# Reading a minibinder's interface with a STAS domain

The surface this binder covers is a mostly helical face of a STAS domain-containing protein from Pseudomonadota, where nonpolar side chains lie among serines and charged residues. The 90-residue binder meets it with helices 3 and 4.

Target sequence: MIALEGDVLRVSGAMRLPEAGALRDKGLALLKSARSIDLSGVNDVDSSAIAVLLAWERASVGPGGPLPVTGAPAGLTSLARLYEVSSFCGLDAEASVAS

Starting binder: SEEEIKELVEKIKKVFEKVIKVLPKKDQKIAKKLFEKIVKKGKLPKRVLDKFLEHLKDVEKYLKKGKKDESAVELVLEFLKTFVTIVENQ

Folding the sequences together gives this model.
């Protein structure tokens, strides 16, 4: 499941290879209106989840940098660290706390 | 060791050739060029290469099922482009 709620792109369920293509396409269509990505509803990931995030962030990179990702499951953050792509995936945006 | 990494790279090359064959022809040349850049720079840790190999095997199996999933093909290319960036920044 993927939807835009306000300016937050919310994802829930699995982000694995069978789901990844549809998630990529739907997210790319919504991303122009998004200011952040919320993965708190994601419960299952594989390396395809990294590829989806990379595709979204590459398409959304502008003057403000990559969109922040919140609520990422431990499996996803572990893969991002292993591949050394956390900053490209918006996972290093903790310092960008809205004030 | 270097020997283990060389063996792993050879395994990755074999699986990648199978992935190439199940891509649309328009995407095969681009994917091959990106992959060659990744392996020529060859400075990735073994644990990264293991995960990369695991992912390529999953991609091959998925695409072989005969589903025309252009979005999955684009994800393969996006994944390869990112790894080119990683190895070129080392």

All structures and outcomes here are computed, not measured: a change in binding reflects how a model that predicts structures rates each mutant's interface. Every substitution is in the binder, and each mutant is compared with the parent sequence, the best design up to that point.

## Mutant 1

What does K51→F + H55→F + V59→W do to helix 3? K51 rests against target L79, L82 and Y83, H55 against target S47 and S48, and V59 grazes target L17.

Computed binding goes down sharply, and the model finds no reliable placement for the binder. Three large aromatic rings may crowd this face of the helix.

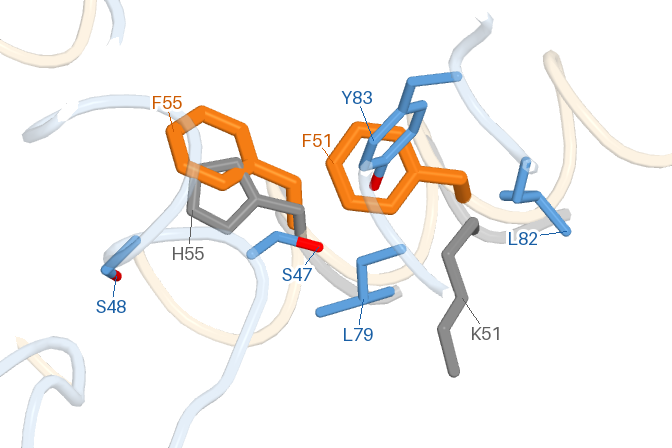
K51→F + H55→F near target S47, S48, L79, L82 and Y83, with old side chains gray, new ones orange and target residues blue. Only one of the repeated predictions is pictured each time, with dashes for its possible hydrogen bonds; a bond that most other predictions lack is treated as absent in the text.

## Mutant 2

How does V59→L + F79→K + F83→S fare? V59 brushes target L17, F79 lightly meets target S47, A51 and Y83, and F83 lies against target Y83.

The mutant is expected to reduce affinity greatly, and its docking is uncertain. Trading two phenylalanines for polar residues probably removes nonpolar surface needed for binding or folding.

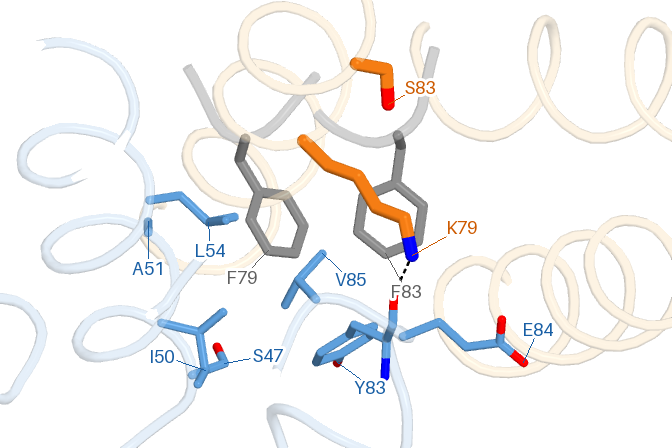
F79→K + F83→S near target S47, A51, L54 and Y83.

## Mutant 3

What follows from R47→I + E78→K? R47 touches target L82, while E78 touches target A55 and forms a salt bridge with target R58.

Computed binding falls steeply, leaving no trustworthy arrangement. A lysine facing target R58 would turn attraction into repulsion, though R47→I may also contribute.

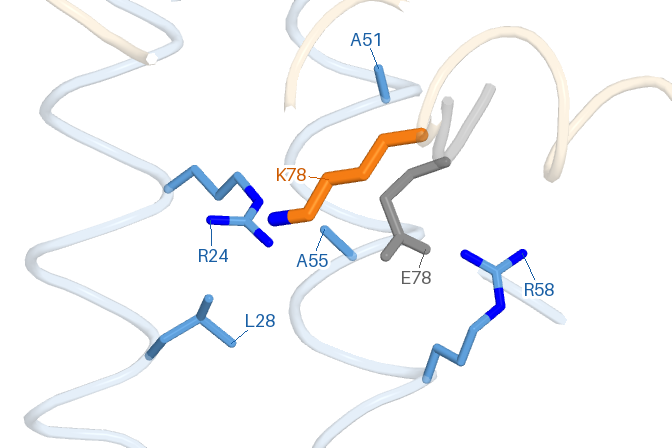
E78→K near target R24, A55 and R58.

## Mutant 4

Does H55→N + Y62→F + K65→E change the fit? H55 meets target S47 and S48, Y62 covers target L17 and P18, and K65 has no lasting contact.

Computed binding holds about level. N55 hydrogen-bonds to target S47 and Y83, and F62 keeps the tyrosine's contacts, suggesting that the hydroxyl is dispensable. Gains elsewhere, including a salt bridge from binder E74 to target R24, may offset lost contacts with target L79 and V85.

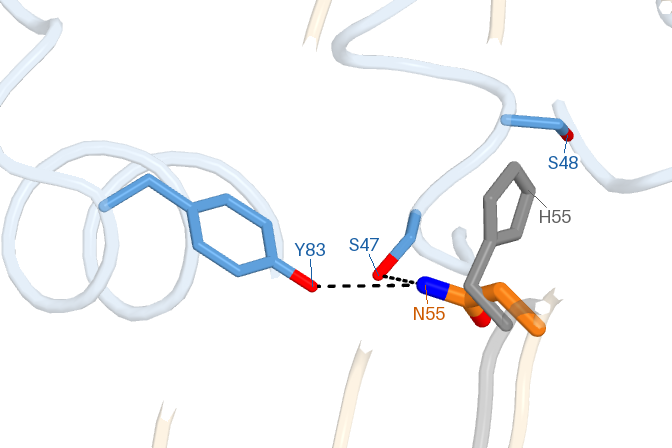
H55→N beside target S47, S48 and Y83.

## Mutant 5

What happens with R47→M + E78→A? R47 leans on target L82, and E78 on target A55 while pairing with target R58.

This pair is expected to reduce affinity. M47 still reaches target L82, but A78 only skims target A51. Losing both the packing and the salt bridge at position 78 is the likelier cause.

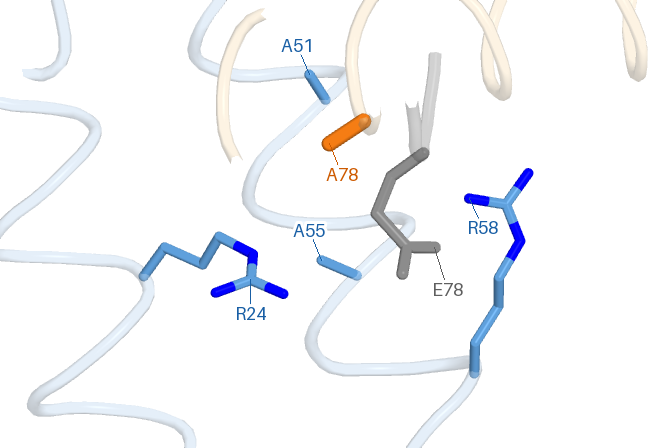
E78→A near target A51, A55 and R58.

## Mutant 6

Where does K51→I + L75→H lead? K51 lies along target L79, L82 and Y83, and L75 sits on target A20, A51 and V52.

Computed binding drops a long way, with no dependable docking. Branched isoleucine may not reproduce lysine's reach, and histidine brings polarity to a nonpolar patch.

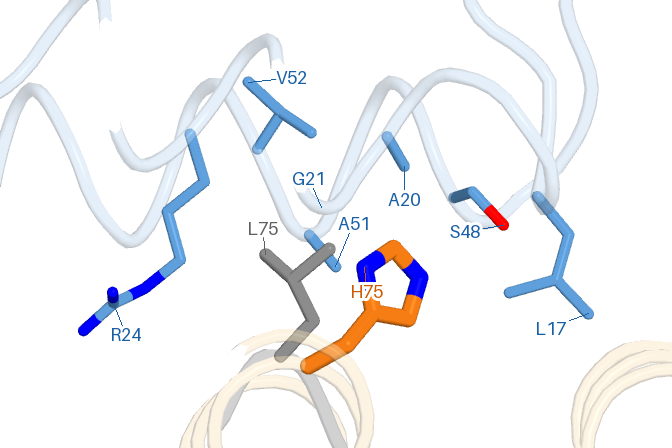
L75→H near target A20, A51 and V52.

## Mutant 7

And K51→L + L75→Y? Again, K51 starts on target L79, L82 and Y83, and L75 on target A20, A51 and V52.

A large loss of affinity is expected, and the model cannot settle the binder in place. Mutants 1, 6 and 7 all replace K51, which suggests that the lysine matters, although it never changes alone.

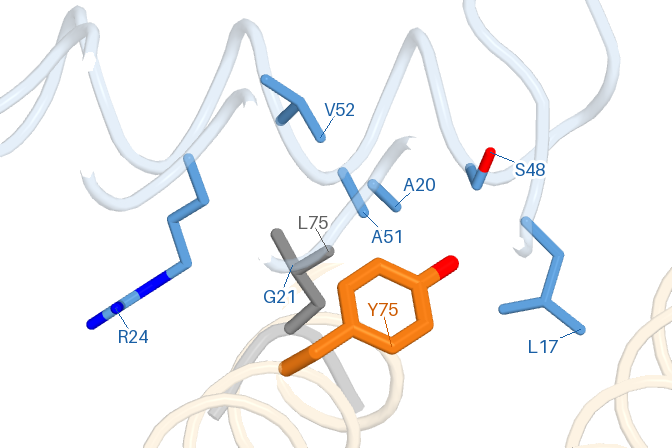
L75→Y near target A20, R24, A51 and V52.

## Mutant 8

How does helix 4 respond to E78→D + K81→R + T82→I? E78 contacts target A55 and R58, K81 grazes target R58, and T82 touches target L54.

Expected affinity is essentially unchanged. D78 forms its salt bridge with target R24 instead, R81 lies against target R58, and I82 spreads over target I50, A51, L54 and Y83. Binder I86 loses target V85, so contacts seem to be exchanged without net benefit.

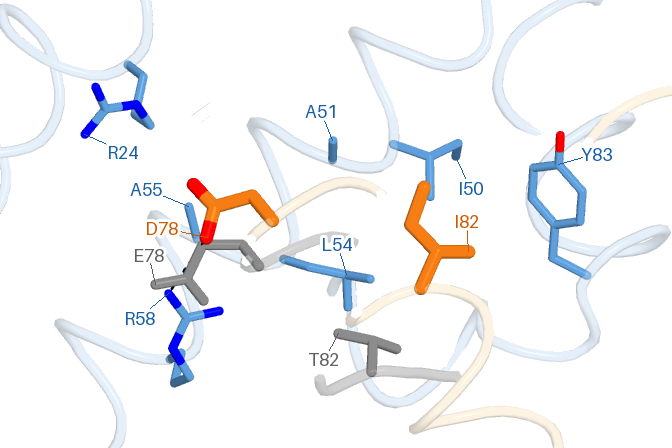
E78→D + T82→I among target R24, I50, L54, R58 and Y83.

## Mutant 9

What comes of V48→W + L75→W + T82→D? V48 touches target L82 and Y83, L75 target A20, A51 and V52, and T82 target L54.

Computed binding stays about where it was. W48 packs against target Y83 and hydrogen-bonds to its backbone. W75 covers target S47, S48 and A51, bonding to the S48 backbone, and D82 adds a salt bridge with target R58. Bulk at position 75 therefore seems insufficient to explain mutants 6 and 7.

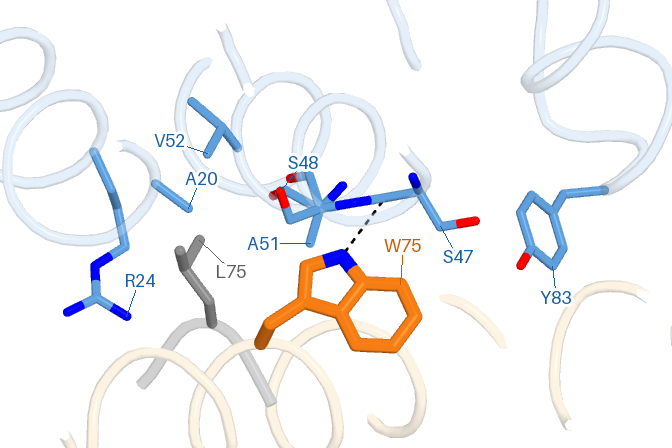
L75→W beside target S47, S48 and A51.

## Mutant 10

What is the effect of H55→R + I86→F? H55 rests on target S47 and S48, and I86 on target V85.

The substitutions are expected to reduce affinity severely, and no convincing complex emerges. Both enlarge a contacting side chain, so crowding at either site is plausible.

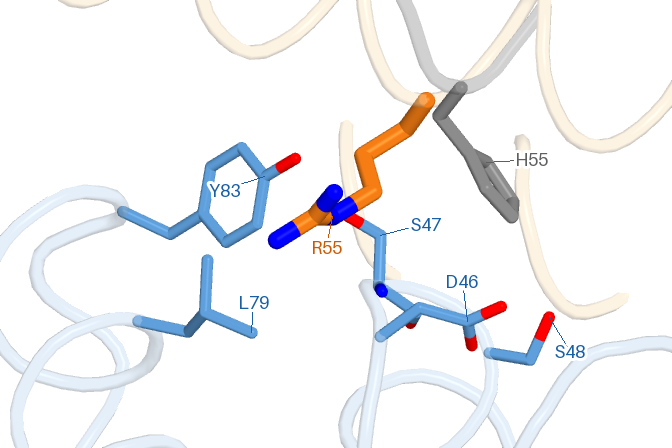
H55→R near target D46, S47 and S48.

## Mutant 11

How do the lysines of R47→K + H55→K behave? R47 meets target L82, and H55 target S47 and S48.

Computed binding goes down. K47 keeps its contact, but K55 scarcely reaches target S47. The binder shifts, giving up contacts from Y62 to target L17 and from L75 to target A20 while gaining others. A compact polar residue seems to suit the serines better than a long cation.

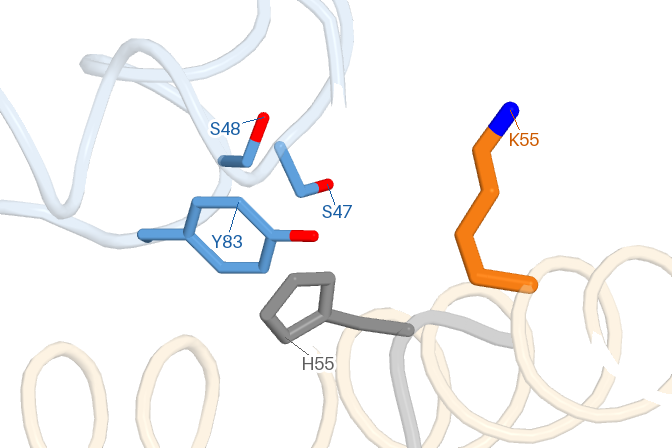
H55→K near target S47, S48 and Y83.

## Mutant 12

What does Y62→F + L75→P bring? Y62 lies over target L17 and P18, and L75 over target A20, A51 and V52.

Computed binding hardly moves. F62 preserves its contacts, whereas P75 only brushes target L17 and G21. Proline also tends to disrupt helices, and the contacts do not explain this tolerance.

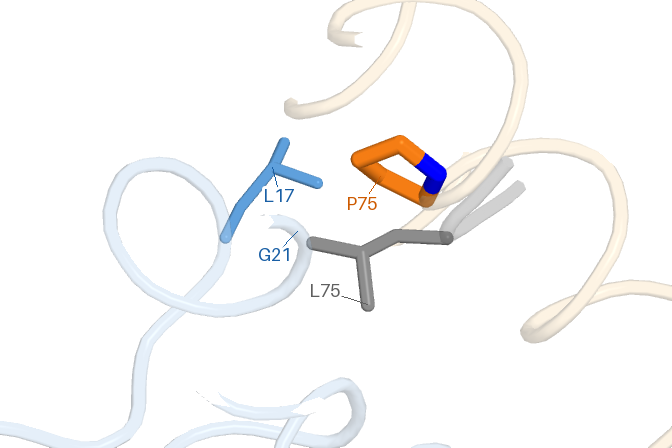
L75→P near target L17 and G21.

## Mutant 13

How does S71→G + L75→I turn out? S71 touches target G21 and hydrogen-bonds to target D25, and L75 contacts target A20, A51 and V52.

Computed binding goes up, and this becomes the parent sequence. G71 loses the hydrogen bond, I75 meets target L17, A20, R24 and S48, and binder A72 and F79 gain target L17 and S47, respectively. Removing the serine side chain may let helix 4 settle better, but neither substitution is tested alone.

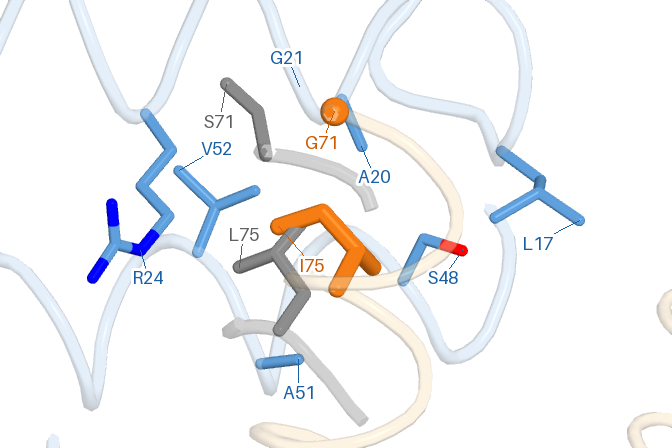
S71→G + L75→I among target L17, A20, G21, R24 and S48.

## Mutant 14

What about A72→G + K81→E + I86→W? In this parent sequence, A72 touches target L17, K81 has no persistent partner, and I86 touches target Y83.

Affinity is expected to fall. G72 only skims target L17 and G21, E81 finds no partner, and W86 meets target Y83 and E84. The tryptophan may not make up for weaker packing and a second helix-loosening glycine.

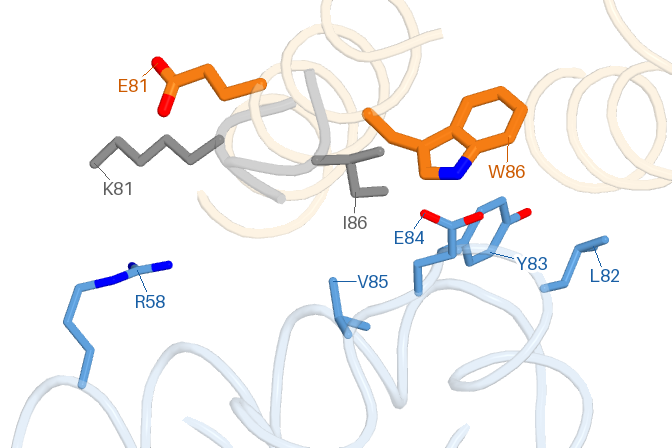
K81→E + I86→W near target R58, Y83 and E84.

## Mutant 15

What results from G71→F + E78→K + I86→F? G71 grazes target G21, E78 now bridges target R24 and R58, and I86 lies on target Y83.

Computed binding plunges, and the binder's position becomes uncertain. As in mutant 3, K78 would face arginines, although either phenylalanine could also crowd the interface.

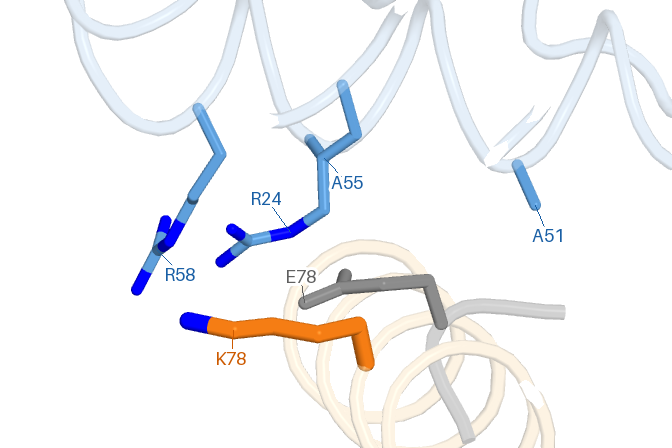
E78→K near target R24 and R58.

## Mutant 16

How does L8→V + E78→Q compare? L8, in helix 1, has no stable target contact, while E78 forms salt bridges with target R24 and R58.

The pair is expected to enhance affinity and is carried forward as the parent sequence. V8 makes no steady contact either, and Q78 only lightly meets target R24, A51, A55 and R58. These contacts leave the gain unexplained, but the salt bridges appear not to be essential.

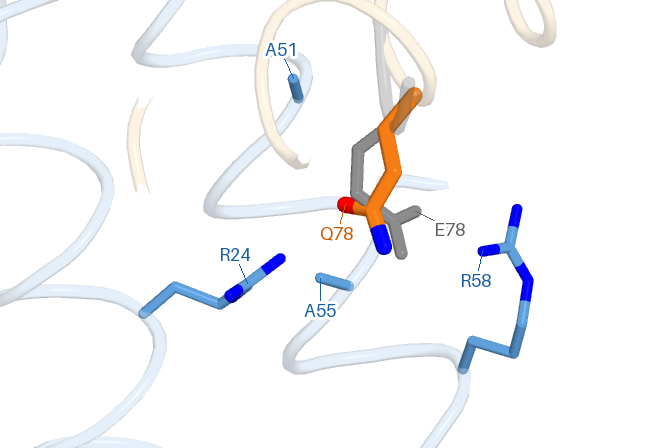
E78→Q near target R24, A51, A55 and R58.

## Mutant 17

What does D50→E + I75→L do? D50, in helix 3, has no regular target partner, and I75 contacts target L17, A20, R24 and S48.

Computed binding goes down heavily. E50 remains without a partner, L75 keeps only target L17, and binder A72 and V76 both lose that residue. Thinner packing may be responsible, though leucine fits well in the starting design.

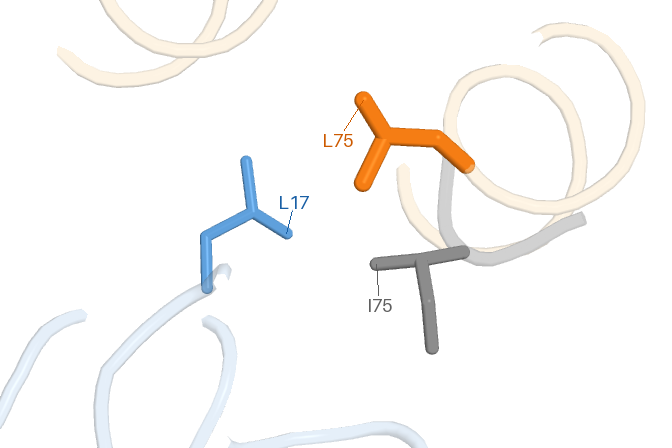
I75→L beside target L17.

## Mutant 18

What happens with I75→L + Q78→E + K81→Y? I75 touches target L17, A20, R24 and S48, Q78 brushes target R24, A51, A55 and R58, and K81 has no lasting contact.

Computed binding rises, making this the parent sequence. L75 covers target A20, R24, A51 and V52, E78 regains its salt bridge with target R58, and Y81 lies against that arginine. Binder R47 also pairs with target E84. An aromatic ring suits arginine's flat, charged end and may help here, while the contrast with mutant 17 suggests that L75 depends on its context.

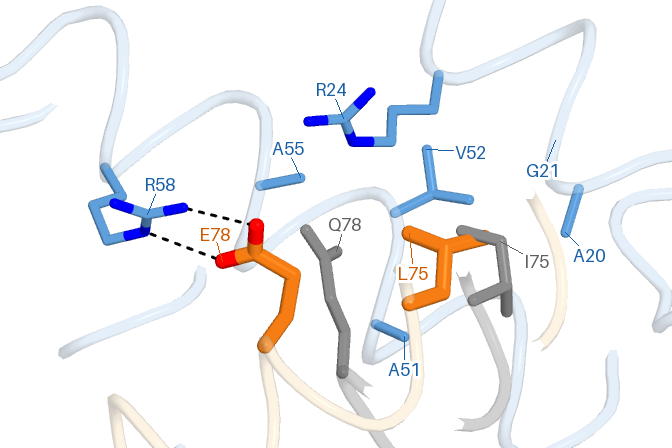
I75→L + Q78→E among target A20, R24, A51, V52 and R58.

## What this target wants

Mutant 18 is the best design overall, with a confidently modelled interface and far better predicted binding than the start. Positions 75 and 78 have reverted, so the net change is L8→V + S71→G + K81→Y.

Final binder: SEEEIKEVVEKIKKVFEKVIKVLPKKDQKIAKKLFEKIVKKGKLPKRVLDKFLEHLKDVEKYLKKGKKDEGAVELVLEFLYTFVTIVENQ

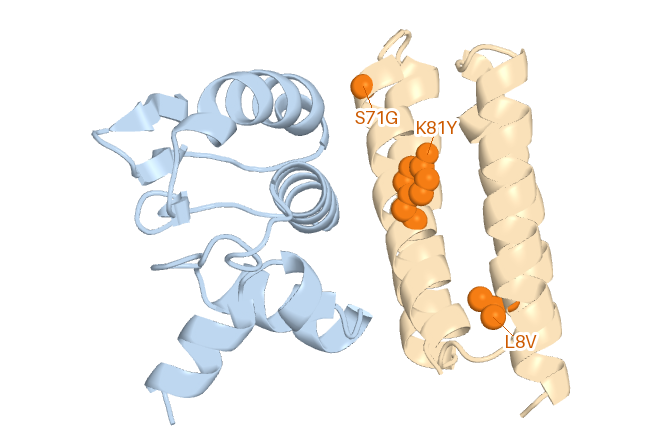
The final complex, with the target pale blue, the binder pale orange and side chains that differ from the start as orange spheres.

On binder helix 3, the predictions favor R47 near target E84, V48 and K51 against target Y83, a compact polar residue at 55 beside the target serines, and an aromatic ring at 62 over target L17 and P18.

On binder helix 4, they favor glycine at 71, leucine or isoleucine at 75 depending on context, and F79 across target S47, I50, A51, L54 and Y83. Glutamate or glutamine at 78 suits the target arginines, with Y81 against target R58 in the best combination. Binder T82, T85 and I86 extend the interface to target F88.

The predictions argue against replacing binder K51, placing lysine at 78, putting long cations at 55, making 79 and 83 polar, or using aromatics at 86. Each warning comes from combined substitutions, so none isolates a single cause.